The target is Gp19, a protein from Loessnervirus, and the chain used here may be a single domain of it. The site is almost entirely helical, with a mix of nonpolar, polar and charged side chains.

Target sequence: MERDYIKARDLTPGDVILLRGDWRRVTKIWLHHSSPYNKIHTVRENESDKAIALFEKIPLDFVLGRKPVQVTKQVHFCSAIDEMVVLKQAIEQYDEANALPPKVQLTNTNFEIDAVVVQRECHEKMMASFNRLKNSMNAVQKP

Starting minibinder, 81 residues: NPERYDAGFDPREFSEFINTLQFRLEASGASPELREKLRALRAAHNAAVAAERAGDGYSPEERRRLHRDQRRAFRDVLAAL

Co-folded model of the target and the binder:
Amino acid sequence: MERDYIKARDLTPGDVILLRGDWRRVTKIWLHHSSPYNKIHTVRENESDKAIALFEKIPLDFVLGRKPVQVTKQVHFCSAIDEMVVLKQAIEQYDEANALPPKVQLTNTNFEIDAVVVQRECHEKMMASFNRLKNSMNAVQKP
Amino acid sequence: NPERYDAGFDPREFSEFINTLQFRLEASGASPELREKLRALRAAHNAAVAAERAGDGYSPEERRRLHRDQRRAFRDVLAAL
Repeated sequence: MERDYIKARDLTPGDVILLRGDWRRVTKIWLHHSSPYNKIHTVRENESDKAIALFEKIPLDFVLGRKPVQVTKQVHFCSAIDEMVVLKQAIEQYDEANALPPKVQLTNTNFEIDAVVVQRECHEKMMASFNRLKNSMNAVQKP
Repeated sequence: NPERYDAGFDPREFSEFINTLQFRLEASGASPELREKLRALRAAHNAAVAAERAGDGYSPEERRRLHRDQRRAFRDVLAAL
């Protein structure tokens, strides 16, 4: 099982650390103001954020075992980053659709359609992507 | 007779999204540049909503421009995240 090491002062919510023989996910960190301790809440790695949390006070320079950040961050944020790219592209496609002439020839055909049909499709895709991004942002913030 | 489908975002849903995004960015310590882009997005959104409410003060072409400006500002924020 691969791990790296992190000082308690460098922890962020979402980090999975080894505490008392168990892998636990940090759910909340109280900002220390000159305190020599970081105050954290953790749940077991696979539990929801609504599970009963353990409260820990950990000295700022205490070194903790941690699961590699790339693996943990990749799982938690990958869909949101991907959705931001998709939404940006959908906005661009909708802007392009708005610049179309009133009639559009379908690729590889002599058949024409109204530009409004293309604009509506692009708008619907943009709205769907916007809603998915909203949901991804809410899921990360809420259990 | 050219018809154009230029529907903007739902004003309430978009305002709630901006508020959520701003809350997350403030908590994470967003750069001054990203904060400025978010402020510009909110301003563009508010202008588009005001134009929709004003009716007589804005032509359809002006309203389409404001929606396009909002989408541009939105792309700028998305690119900076």

All structures here, and every verdict on whether binding rises or falls, come from computation and have not been checked by experiment. Each mutant is made from, and compared with, the best design so far, called the parent sequence.

What does T20Q do, given that Thr20 in the binder's first helix rests against target Met137?

Prediction: The edit is predicted to be harmless, but brings no gain and is not kept. Gln20 hydrogen-bonds to target Asn138 and leans on Gln141, apparently an even trade for the methionine contact.

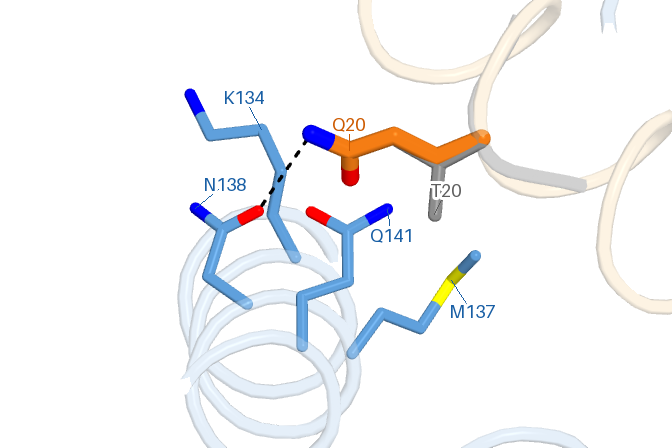
T20Q near target Lys134, Met137, Asn138 and Gln141, with the old side chain in gray, the new in orange and target residues in blue. Dashes in these pictures mark polar contacts in a single prediction; the text counts only contacts that most of the models share.

Binder Arg4, in the opening loop, hydrogen-bonds to the target backbone at Asn98 and Leu100. What comes of R4P?

Prediction: The predicted effect is neutral, and the parent sequence stays. Pro4 finds no lasting partner on the target, and the binder shifts position. The arginine's hydrogen bonds therefore seem dispensable.

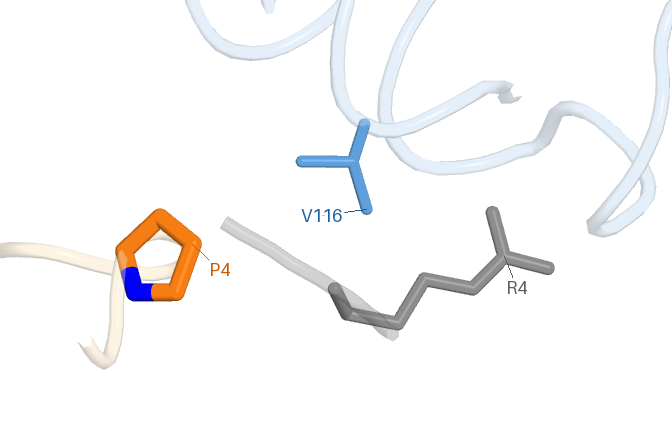
R4P, shown with target Val116.

How does F17Q+R68K fare? Binder Phe17, in the first helix, lies against target Phe130, Leu133, Lys134 and Met137, while binder Arg68, in the third, only grazes target Asp95.

Prediction: This pair is predicted to be very harmful and is dropped. The mutant cannot be placed reliably on the target. Losing an aromatic ring from a largely nonpolar patch is the likelier cause, though the two edits are not separated.

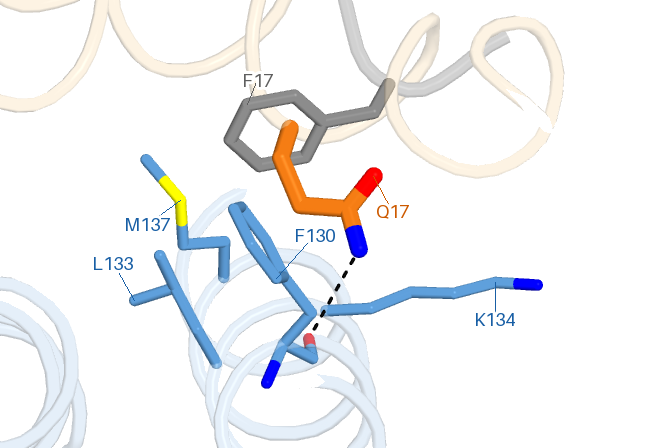
F17Q among target Phe130, Leu133, Lys134 and Met137.

In the binder's third helix, Arg71 touches target Ile91, Tyr94 and Met126 and forms a salt bridge with Asp95. What happens with R71Y?

Prediction: The predicted effect is strongly negative, so Arg71 stays. No dependable binding geometry emerges. Arginine offers a flexible hydrocarbon stem for packing and a positive tip for the aspartate, and a rigid, neutral tyrosine probably cannot do both jobs.

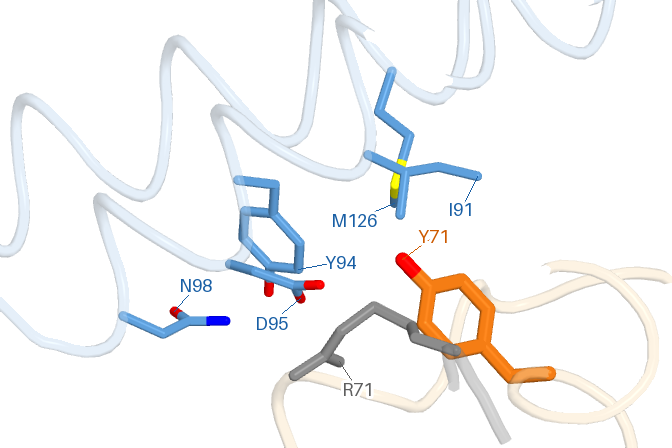
R71Y beside target Ile91, Tyr94, Asp95, Asn98 and Met126.

What about R24F? Arg24, in the binder's first helix, hydrogen-bonds to the backbone of target Met137 and lies along Met137, Val140 and Gln141.

Prediction: Predicted binding is about unchanged, and the edit is not adopted. Phe24 makes no persistent contact with the target in this mutant, which suggests that the arginine's contacts add little.

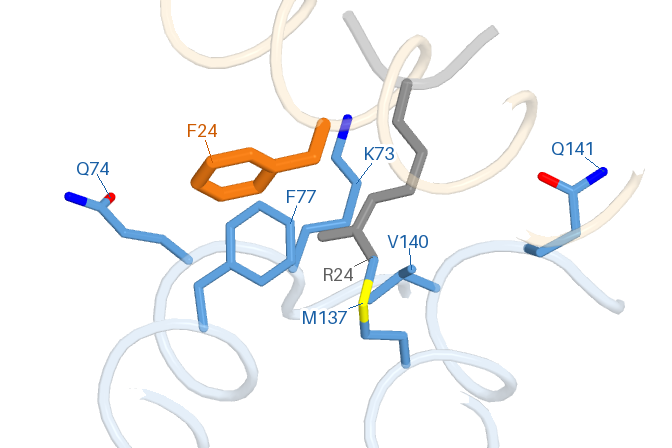
R24F with target Lys73, Gln74, Phe77, Met137, Val140 and Gln141.

Binder Leu21, in the first helix, meets target Met137, and binder Phe74, in the third, sits against target Leu87, Ile91 and Phe130. What does L21M+F74W do?

Prediction: Together the edits are predicted to be severely harmful, and neither is kept. The complex is too uncertain to read contacts from. Both side chains remain hydrophobic, so shape may be the problem: tryptophan could be too bulky, or methionine could fit less well than leucine.

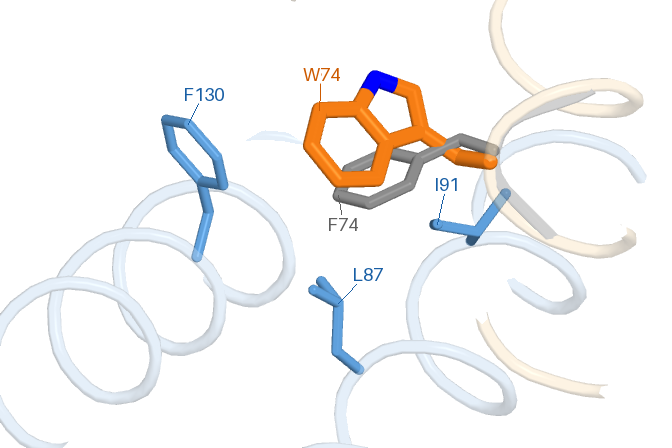
F74W overlaid on the parent's pose, with target Leu87, Ile91 and Phe130.

What follows from P2V+L21G, where Pro2 in the binder's opening loop has no regular target partner and binder Leu21 touches target Met137?

Prediction: A large negative effect is predicted, leaving the parent sequence as it is. The mutant has no well-defined placement. Glycine removes the nonpolar side chain and tends to destabilize helices, making L21G the likelier culprit, although P2V is not cleared.

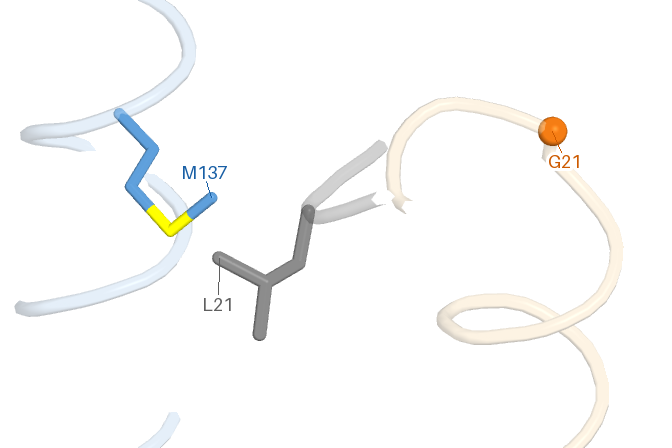
L21G overlaid on the parent's pose, next to target Met137.

Phe9 reaches from the binder's opening loop to target Met126, Met127 and Phe130. How does F9D turn out?

Prediction: It is predicted to be very harmful and is discarded. No trustworthy model of the complex results. Aspartate is costly to pull out of water, and two methionines and a phenylalanine offer no countercharge, which probably explains the loss.

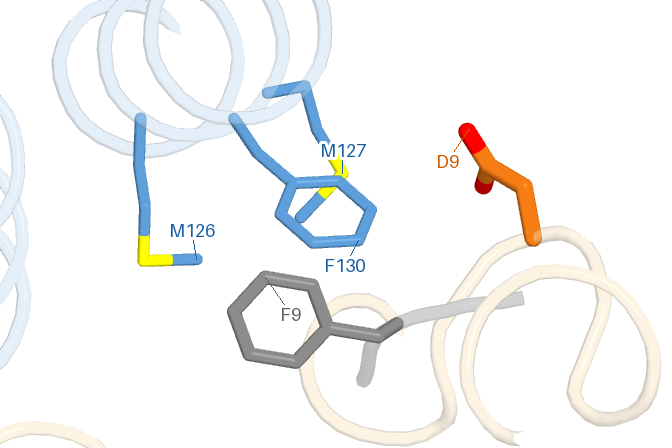
F9D overlaid on the parent's pose, facing target Met126, Met127 and Phe130.

What is the effect of A7R+L81V? Binder Ala7, in the opening loop, hydrogen-bonds through its backbone to target Tyr94 and His123 and also rests on His123. Leu81, at the binder's C-terminus, touches target Met84.

Prediction: The pair is predicted to be helpful, and this mutant becomes the parent sequence. Arg7 keeps the bond to Tyr94 and the packing against His123, but loses the hydrogen bond to the histidine. Val81 still meets Met84. Elsewhere, binder Tyr5 picks up target Val116, and binder Arg24 lets go of target Val140. These small changes do not clearly explain the gain, and neither edit can be credited alone.

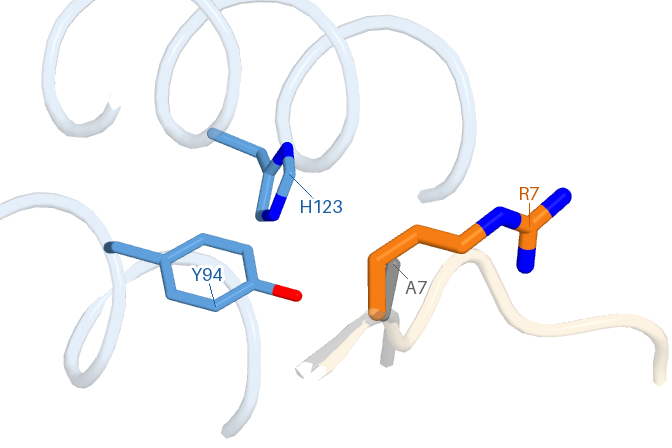
A7R beside target Tyr94 and His123.

Binder Pro2 now touches target Pro102, and binder Phe17 still covers target Phe130, Leu133, Lys134 and Met137. What does P2T+F17E bring?

Prediction: The predicted effect is sharply negative, and both edits are left behind. Where the binder would sit is unclear. Both mutants with a polar replacement for Phe17 fare badly, suggesting that this patch needs nonpolar cover even with Lys134 nearby, though each carries a second edit.

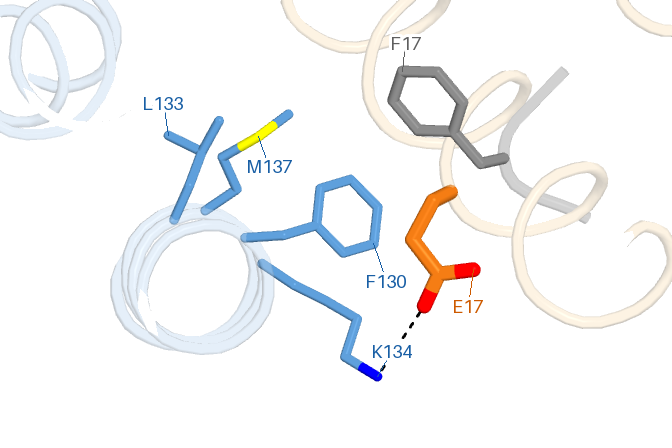
F17E among target Phe130, Leu133, Lys134 and Met137.

How does L78F do, when Leu78 in the binder's third helix nestles against target Met84, Leu87 and Lys88?

Prediction: The edit is predicted to be harmful, so leucine stays. Phe78 touches the same residues, but binder Ala79 loses contact with target Lys88, while the backbone of binder Gly8 gains a hydrogen bond to target His123. The larger ring may hold the end of the helix away from the target.

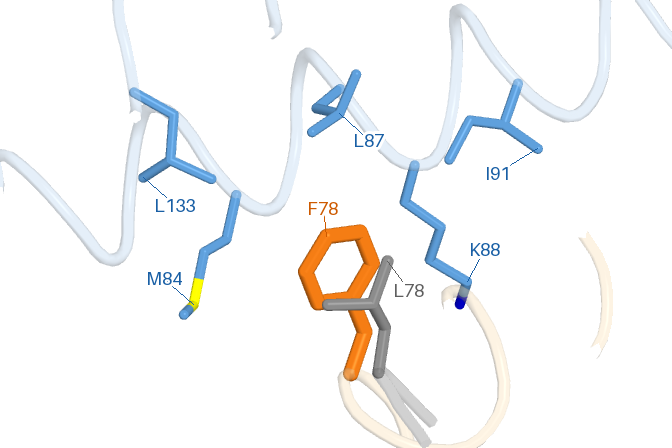
L78F with target Met84, Leu87, Lys88, Ile91 and Leu133.

In the binder's first helix, Phe14 meets target Phe130, and Arg24 lies against target Met137 and hydrogen-bonds to its backbone. What comes of F14Y+R24A?

Prediction: This combination is predicted to be highly harmful and is not carried forward. Tyr14 still meets Phe130, Ala24 only brushes Met137, and the binder moves. New binder-to-target contacts link the Asp6 backbone to Tyr94, Thr20 to Gln141 and Leu25 to Phe77, while those from the Tyr5 backbone to Gln119, Arg7 to His123 and Leu21 to Met137 disappear. A hydroxyl in nonpolar surroundings, the loss of bulk at position 24, or both could drive the shift.

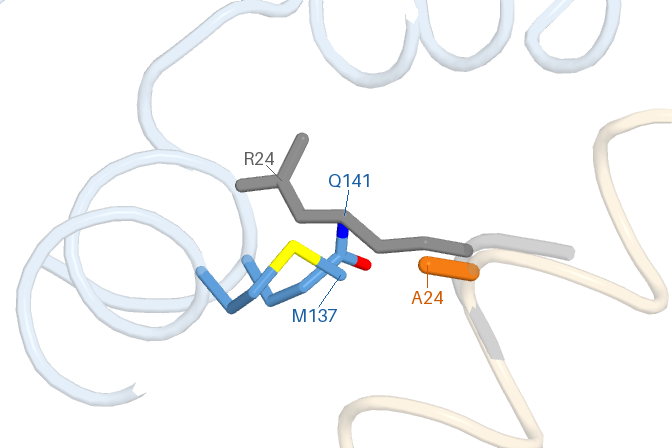
R24A near target Met137 and Gln141.

What does L21D do at the spot where binder Leu21 leans on target Met137?

Prediction: The predicted effect is strongly negative, and Leu21 is retained. The mutant finds no convincing place on the target. This single edit points to position 21 itself, where a charge is probably a poor neighbor for methionine and may also unsettle the binder's helix.

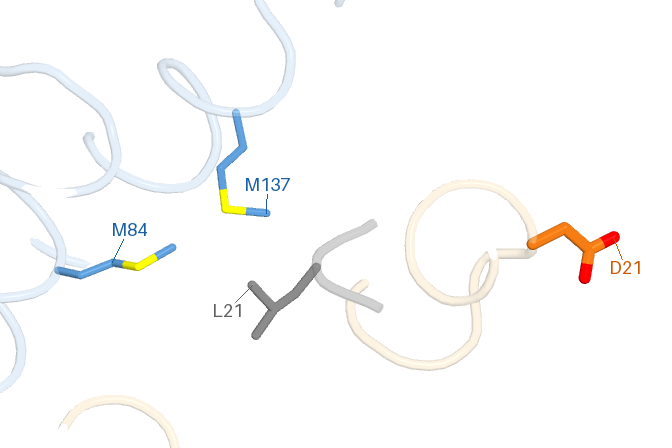
L21D overlaid on the parent's pose, with target Met84 and Met137.

What does R24F do in the parent sequence carrying A7R+L81V, where binder Arg24 touches target Met137 and hydrogen-bonds to its backbone?

Prediction: Here the predicted effect is positive, and the mutant becomes the parent sequence. Phe24 settles among target Phe77, Ala80, Ile81, Met84 and Met137. Binder Glu13 also gains contact with target Phe130, and binder Phe23 with target Gln141. Burying more hydrophobic surface is the likely benefit. The same edit is neutral in the starting design, where the ring does not engage this patch, so its value appears to depend on the rest of the sequence. The contacts do not reveal why.

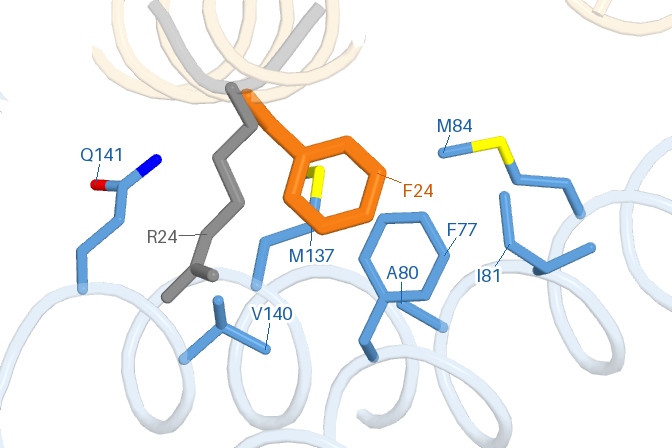
R24F with target Phe77, Ala80, Ile81, Met84, Met137, Val140 and Gln141.

With Phe24 in the binder, how does L78F fare? Binder Leu78 still lies against target Met84, Leu87 and Lys88.

Prediction: It is predicted to be very harmful and is again rejected. Phe78 keeps those partners and adds target Leu133, and binder Leu25 reaches target Met84, but binder Ala79 once more parts from target Lys88. The extra contacts apparently fail to offset a poorer fit.

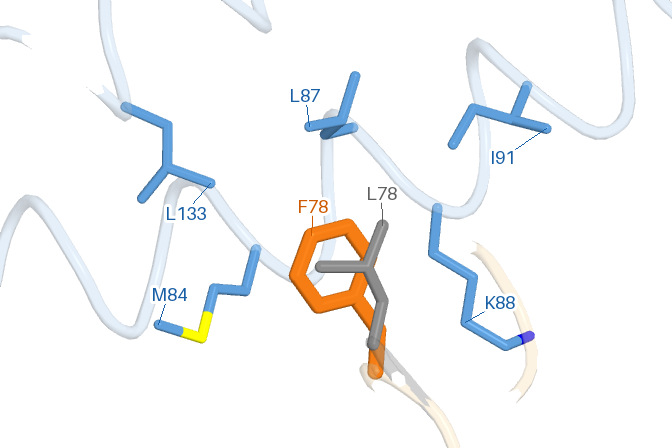
L78F beside target Met84, Leu87, Lys88, Ile91 and Leu133.

Binder Thr20 still rests on target Met137. What does T20Q do in this parent sequence?

Prediction: The edit is predicted to be harmless, with no advantage, so threonine stays. Gln20 keeps the Met137 contact and hydrogen-bonds to the backbone of target Lys134. That bond may simply replace one to water, for little net gain.

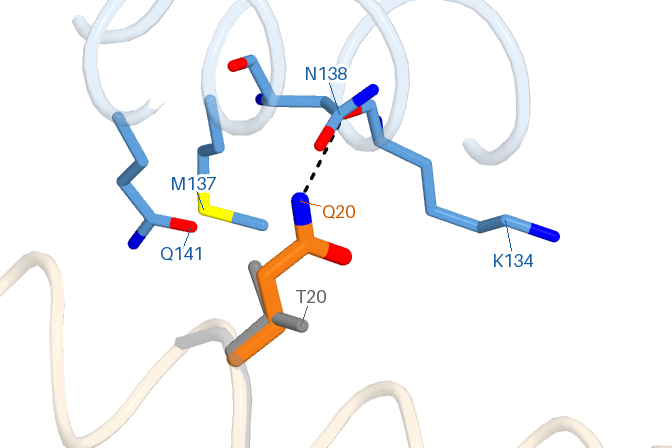
T20Q near target Lys134, Met137, Asn138 and Gln141.

Which design comes out best overall?

It carries A7R+R24F+L81V and is predicted to be far better than the starting binder, with a confidently modelled interface.

Final sequence: NPERYDRGFDPREFSEFINTLQFFLEASGASPELREKLRALRAAHNAAVAAERAGDGYSPEERRRLHRDQRRAFRDVLAAV

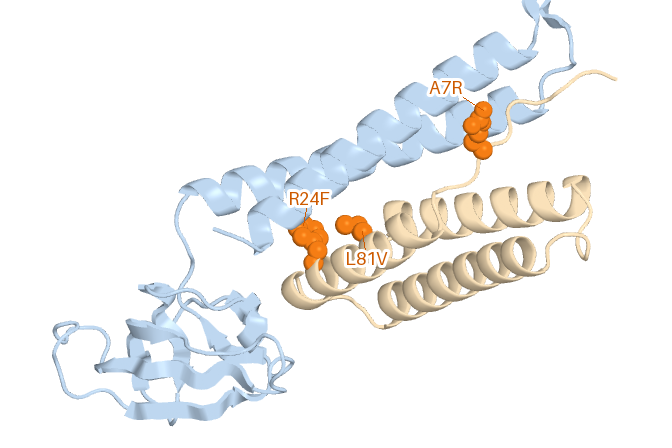
The whole final complex, with the target in pale blue, the binder in pale orange and the side chains that differ from the start as orange spheres.

What does this target want from a binder?

The predictions favor hydrophobic side chains that fit its nonpolar helical surface. Binder Phe9, Phe14, Phe17 and Phe74 gather around target Phe130, binder Leu21 covers target Met137, and binder Leu78 meets target Met84 and Leu87. In a binder with Arg7 and Val81, Phe24 extends this cover to the patch around target Phe77 and Ile81.

The favored design also has polar anchors. Binder Arg71 and Arg75 pair with target Asp95, and the backbone of the opening loop hydrogen-bonds to target Tyr94 and Gln119. Among these, Arg71 has the clearest support from an edit. Side-chain hydrogen bonds at binder positions 4 and 20 make little predicted difference.

The predictions argue against aspartate at binder position 9 or 21, tyrosine at 71 and phenylalanine at 78. Polar residues at 17, glycine at 21, L21M+F74W and F14Y+R24A are also disfavored, though that evidence comes only from paired edits.